User: The target is a phage tail tube assembly chaperone from Pediococcus pentosaceus, and the binder is an antibody Fv. Where do they meet?

Target sequence: MAVKINAKILGINKPIEVKESNRNLKLAMKLQIKFAENSEIDSDDAMESITGLLEIEEATTEFISTVLRLNEKQQEELEDLDQEETGDLLQEVLSKLLHLDEAEDEDNGEPVKK

Starting binder: VH: EVQLQESGPGLVKPSETLSLTCTVSGFSLDSGSTSWVRQPPGKGLEWLGVMLRSGKVYYNSVFKSRLTISKDNSKNQVSLKLSSVTAADTAVYYCARQSLLIPTILYWGQGTLVTVSS VL: DIVLTQSPDSLAVSLGERATINCRASESLFKHYLRLLHWFQQKPGQPPKLLIYRVSFRASGIPDRFSGSGSRTDFTLTISSLQAEDVAVYYCHQNKNGVYTFGGGTKVEIK

The predicted pose of the binder on its target:
Amino acid sequence: MAVKINAKILGINKPIEVKESNRNLKLAMKLQIKFAENSEIDSDDAMESITGLLEIEEATTEFISTVLRLNEKQQEELEDLDQEETGDLLQEVLSKLLHLDEAEDEDNGEPVKK
Amino acid sequence: EVQLQESGPGLVKPSETLSLTCTVSGFSLDSGSTSWVRQPPGKGLEWLGVMLRSGKVYYNSVFKSRLTISKDNSKNQVSLKLSSVTAADTAVYYCARQSLLIPTILYWGQGTLVTVSS
Amino acid sequence: DIVLTQSPDSLAVSLGERATINCRASESLFKHYLRLLHWFQQKPGQPPKLLIYRVSFRASGIPDRFSGSGSRTDFTLTISSLQAEDVAVYYCHQNKNGVYTFGGGTKVEIK
């Protein structure tokens, strides 16, 4: 139905109710895939590393803003967070929305085709 | 149900090549990465290498000169070869799978003991 | 390769008391907003089991008495109230930059 997200780091005192919609779940899964893909980038190429970092930054802030339905002022607060603060907020949203601490089957990889 | 099953000879002679296969069911190899991890009797875990979903392979630098990890997507198998074995290579060998959602090792095979006899 | 140094090597704790396990990395485990340090539990005769990922997030089915914290190089696993089923060896693990490693392990026993 909905999960409650602690977003006090953004100046939002009351937990945000986030709907467990197909849209929100797909956004969360797509972001996790992007993180997995970027962890496979060869760090020997400086331009690919910078491009990958920028893509992760843009995808992360867009994901958080969209799922939490942040207004413009709250988006500015998000942009002002440091990297550790952003990462903590991201993991709070992902773990709650995907129920990573509750589901028995946490593997979203494709089944083996027969 | 995700399952990983290691298979191969349980006994290998010194100086020969240890060869193991991990058969993955419930998932395509392209949907996650597969690691090989070993544990000598009474000792800790030693990570050997990973086959990433892209096909890229990374090896533990201590074993790199003796290791080969390869895959066969049609059989959904990841293979391990360790050359020039000694008694120090006696261990339980695990294959283990990292999923896209939790990007660390989540599923482990039951392991297979390989003994290097002198 | 990144070295993970665990302490202590072994730990005896009374039932219901707190157990604390430390892991130190030879370099920062921070990459792309994430700290790539994970904890595994291994009971005798079993393969390892994921306990905590990315420093502080519990895997599915892991009781809330298990918690993790840390910096970019120094990490702690805490069992707030040790139960009999928590007797195991605990390993930290990192998966930064392709070459992964495990710590040496910490054996936890009941005092």

Model: The site is mostly helical, with hydrophobic F35, L53 and I56, acidic E40 and E84, and a loop carrying L100. Binder residues are marked HC (heavy chain) or LC (light chain) and numbered sequentially along each chain; unmarked residues are the target's. All structures and binding outcomes here are computed predictions, not measurements.

User: LC F57 in CDR-L2 rests against Q91 and S95, while LC G98 in CDR-L3 has no steady contact. What do LC F57->I and LC G98->L do together?

Model: This mutant is predicted to bind more tightly and becomes the parent sequence. The pose shifts, with LC I57 against Q91 and L100 and LC L98 reaching E40. Hydrogen bonds form to D42 and N38, though LC R54 loses Q91. The added packing may help, but neither substitution can be credited alone.

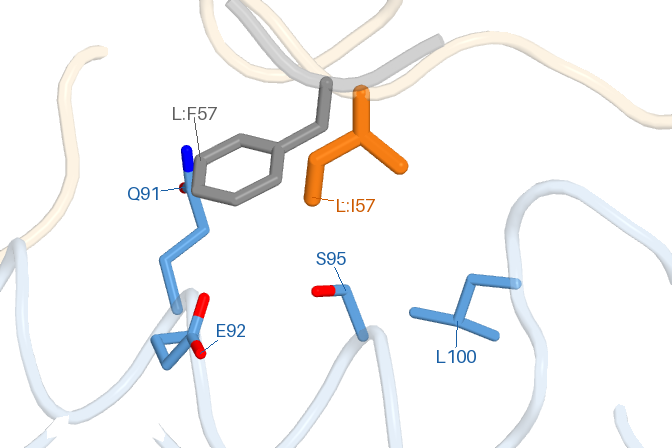
LC F57->I near Q91, E92, S95 and L100, with the old side chain gray, the new one orange and target residues blue. The close-ups each come from a single predicted structure, whose polar contacts are dashed; the description keeps to bonds found in a majority of the models.

User: HC P103 in CDR-H3 makes no lasting contact. How about HC P103->L?

Model: It ranks higher and is carried forward. Leucine packs against F35 and A36, probably covering hydrophobic surface that proline cannot reach. HC R53 also gains a backbone hydrogen bond to E40.

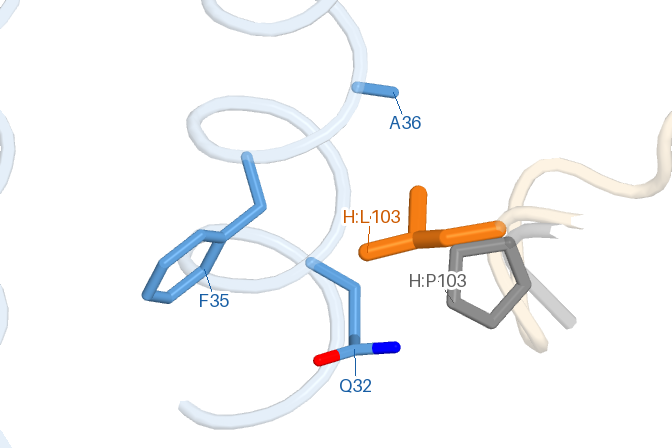
HC P103->L beside Q32, F35 and A36.

User: HC L52 in CDR-H2 lies against E40. HC L101 in CDR-H3 touches L100 and hydrogen-bonds through its backbone to Q32. What about HC L52->W with HC L101->R?

Model: The pair scores below the parent sequence and is dropped. Arginine keeps both contacts, and tryptophan spreads over E40, I41 and D42. The pose moves, however, and HC Y58 and LC L98 lose their packing on D42 and E40. The larger ring may crowd them, though arginine could also contribute.

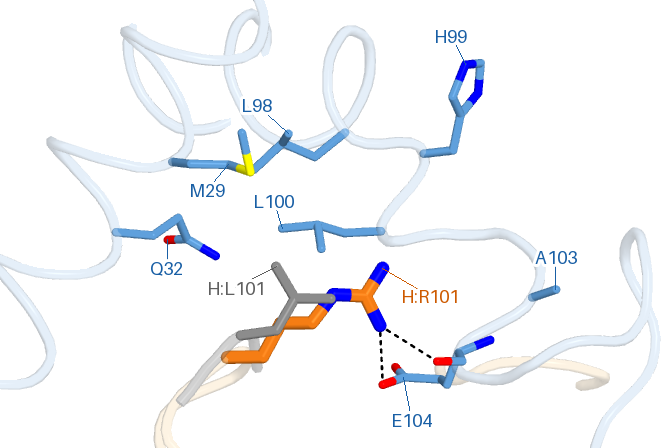
HC L101->R with nearby Q32, H99 and L100.

User: LC Y33 in CDR-L1 contacts I56, E57, T60, Q83, T86 and G87. What happens with LC Y33->P?

Model: It is a poorer predicted binder. Proline touches F35, I56, T60 and L90 in a shifted pose, and LC Y53 and LC I57 lose their hold on L100. Its small ring probably cannot span the helices as tyrosine does.

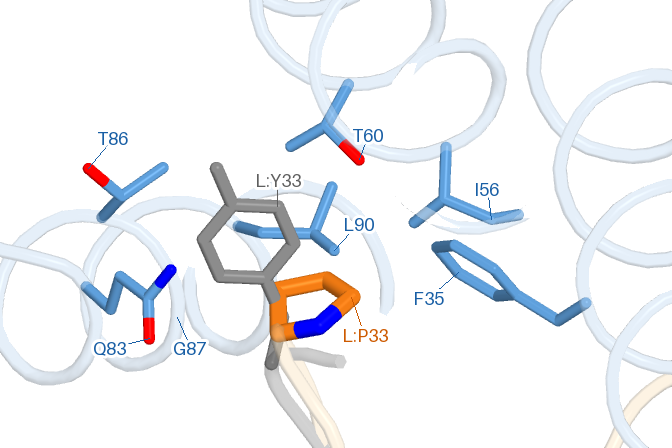
LC Y33->P among F35, I56, T60, Q83, T86, G87 and L90.

User: HC S54 in CDR-H2 now only grazes E40. What does HC S54->R do?

Model: It ranks about level, so serine stays. Arginine also just brushes E40, forming no salt bridge, and HC R53 loses its backbone bond there. Opposite charges nearby are apparently not enough.

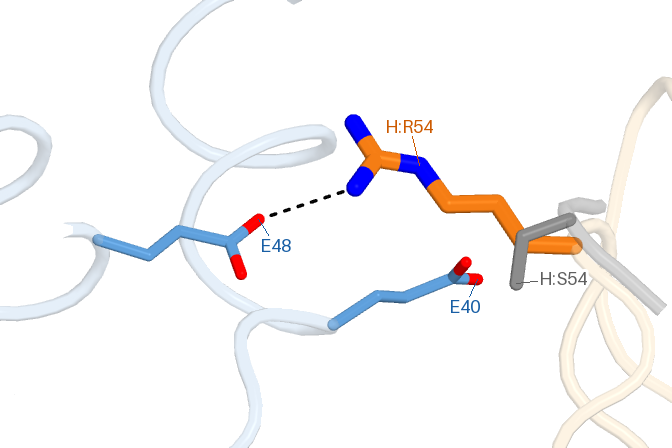
HC S54->R near E40 and E48.

User: And HC S54->D, at that same lightly touching serine?

Model: Again the score is much the same, and the parent sequence stands. Aspartate has no steady contact, the pose shifts, and the same HC R53 bond disappears. Tolerance of either charge suggests this side chain contributes little here.

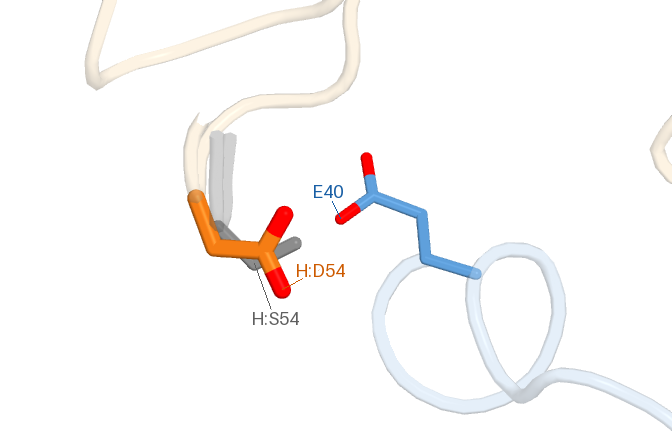
HC S54->D near E40.

User: HC V57 in CDR-H2 sits clear of the target, while LC Y33 lies between the helices bearing I56 and T86. What about HC V57->A with LC Y33->G?

Model: This mutant is predicted to bind far more weakly. Alanine stays out of contact, and glycine only skims Q83 and G87. As the pose shifts, LC Y53 loses its bond to the L100 backbone and LC R72 its packing on E84. Removing the tyrosine ring is the likely cause, consistent with the proline result, though the alanine's effect is not separated.

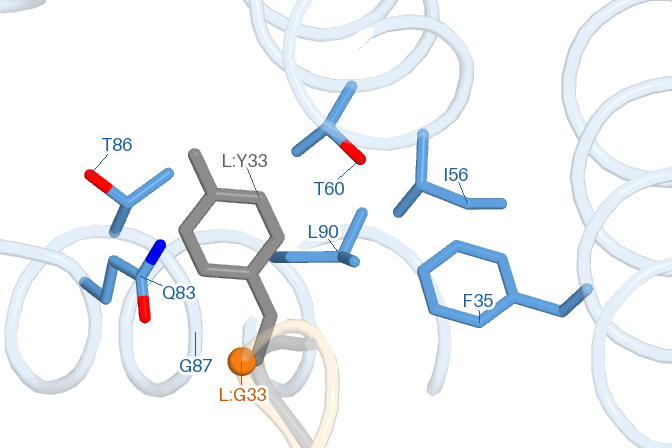
LC Y33->G among F35, I56, T60, Q83, T86, G87 and L90.

User: HC R53 in CDR-H2 holds E40 by a salt bridge, a backbone hydrogen bond and packing. LC L34 in CDR-L1 touches F35. How do HC R53->H and LC L34->V fare?

Model: Together they rank lower and are set aside. Histidine still hydrogen-bonds to E40 and packs against it, but without the salt bridge. The shorter valine loses F35, and the pose moves. Lost charge, lost hydrophobic contact or both could be responsible.

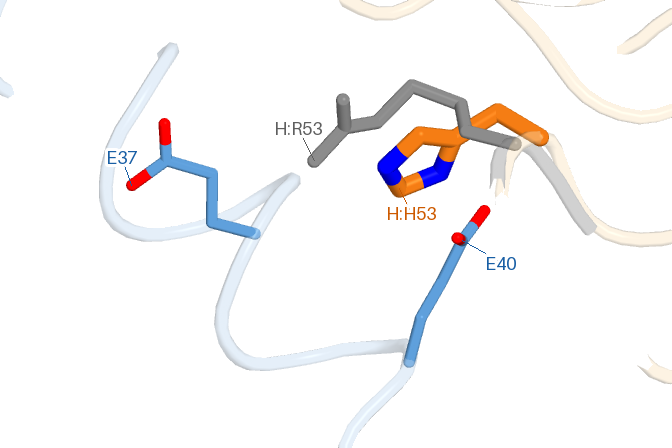
HC R53->H beside E37 and E40.

User: HC Y58 in CDR-H2 packs against D42 and hydrogen-bonds to it. LC H32 in CDR-L1 bonds to N38 and touches L53. What about HC Y58->K with LC H32->N?

Model: This is a better predicted binder and becomes the parent sequence. Lysine forms a salt bridge with D42, while asparagine sits only lightly against F35, N38, L53 and I56. The charge pair is a plausible explanation, but the two substitutions are never assessed apart.

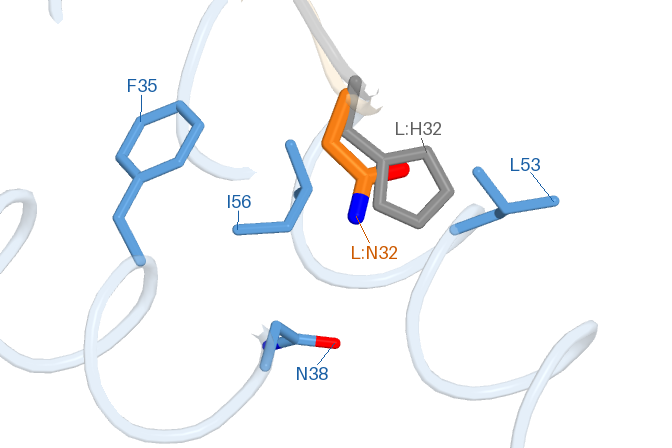
LC H32->N near F35, N38, L53 and I56.

User: HC L52 still rests on E40, which HC S54 hardly touches. What if HC L52->W is combined with HC S54->D?

Model: The mutant scores far below the parent sequence. Tryptophan packs on E40 and aspartate makes no steady contact. HC R53 loses its backbone bond and packing there, and LC L98 lets go too. Added bulk and negative charge may together disturb the residues around this glutamate.

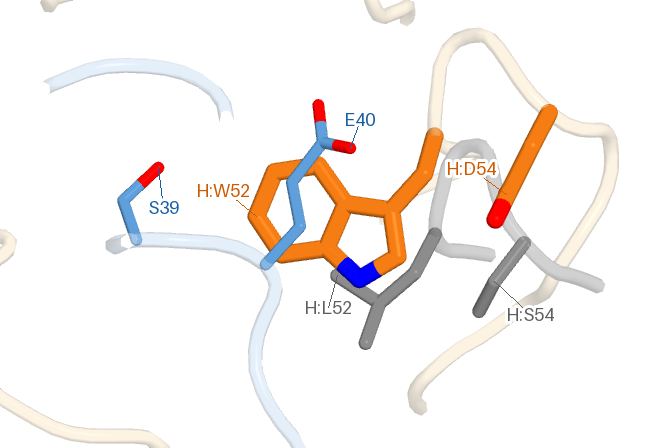
HC L52->W and HC S54->D beside S39 and E40.

User: What does HC L52->W do alone, replacing the leucine against E40?

Model: It is predicted to bind more weakly. Tryptophan touches E40 and I41, but the pose shifts and LC L98 loses E40. The drop is smaller than with HC S54->D added, suggesting that aspartate, tolerated earlier, carries a cost in that combination.

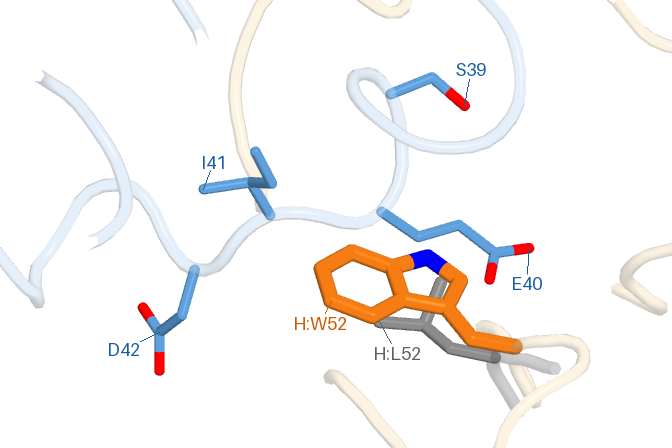
HC L52->W beside S39, E40, I41 and D42.

User: HC S33 in CDR-H1 is at the edge of contact with E40. How does HC S33->A fare together with HC L52->W, at the leucine packed on that glutamate?

Model: The pair ranks lower, so both original residues stay. Alanine has no steady contact, tryptophan lies on E40, and HC S54 and HC K56 gain hydrogen bonds to it. These contacts do not explain the decline, but every mutant with this tryptophan falls behind, suggesting that it fits poorly.

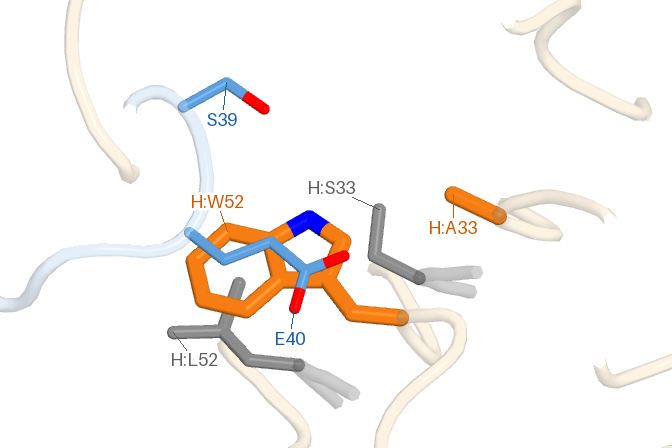
HC L52->W and HC S33->A near S39 and E40.

User: LC S60 in CDR-L2 hydrogen-bonds to the A103 backbone and touches E104. What about LC S60->N?

Model: Predicted binding is essentially unchanged, and serine is kept. Asparagine loses both contacts as the pose shifts. They lie toward the target's charged, possibly flexible tail and may be worth little.

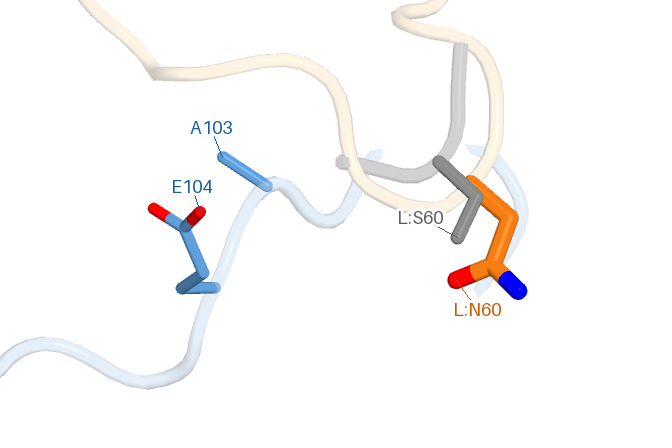
LC S60->N near A103 and E104.

User: And HC R53->K, at the arginine that forms a salt bridge with E40?

Model: It scores on a par with the parent sequence, which is retained. Lysine keeps the backbone bond and packing but not the salt bridge, so that bridge seems dispensable while these contacts and the positive charge remain.

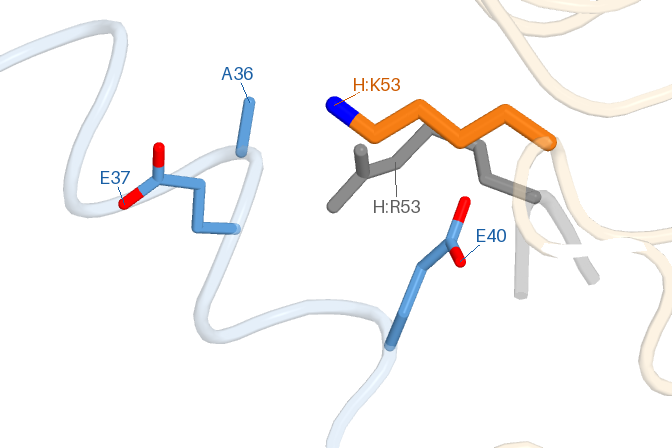
HC R53->K beside A36, E37 and E40.

User: Which design is best overall?

Model: The one combining HC Y58->K and HC P103->L with LC H32->N, LC F57->I and LC G98->L. It ranks far above the start, with a confidently predicted interface.

Final binder: VH: EVQLQESGPGLVKPSETLSLTCTVSGFSLDSGSTSWVRQPPGKGLEWLGVMLRSGKVKYNSVFKSRLTISKDNSKNQVSLKLSSVTAADTAVYYCARQSLLILTILYWGQGTLVTVSS VL: DIVLTQSPDSLAVSLGERATINCRASESLFKNYLRLLHWFQQKPGQPPKLLIYRVSIRASGIPDRFSGSGSRTDFTLTISSLQAEDVAVYYCHQNKNLVYTFGGGTKVEIK

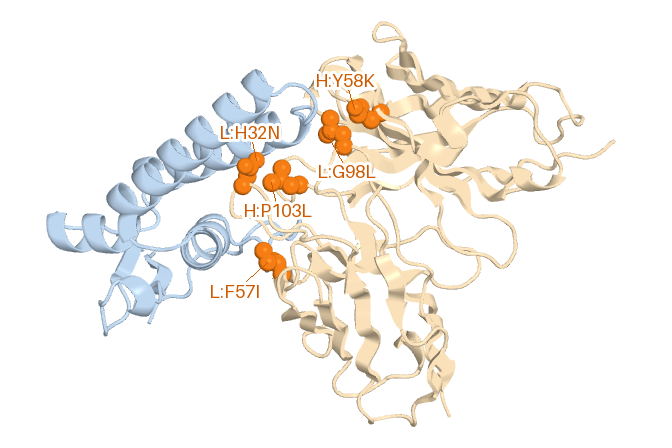
The final complex, with the target pale blue, the binder pale orange and side chains that differ from the start as orange spheres.

User: What does this target want from a binder?

Model: The predictions favor hydrophobic packing flanked by positive charges. The clearest support is for tyrosine at LC 33, between the helices, and leucine at HC 103, on F35 and A36. Leucines at HC 52 and LC 98 meet E40, with arginine or lysine at HC 53. HC K58 pairs with D42, LC I57 covers Q91 and L100, and LC L34 touches F35, although these, like LC L98, are assessed only in combinations. LC R35 and LC R72 form salt bridges with E84 but are never varied.

HC 54 and LC 60 tolerate the single substitutions tried. The predictions disfavor small residues at LC 33 and tryptophan at HC 52, especially alongside aspartate at HC 54.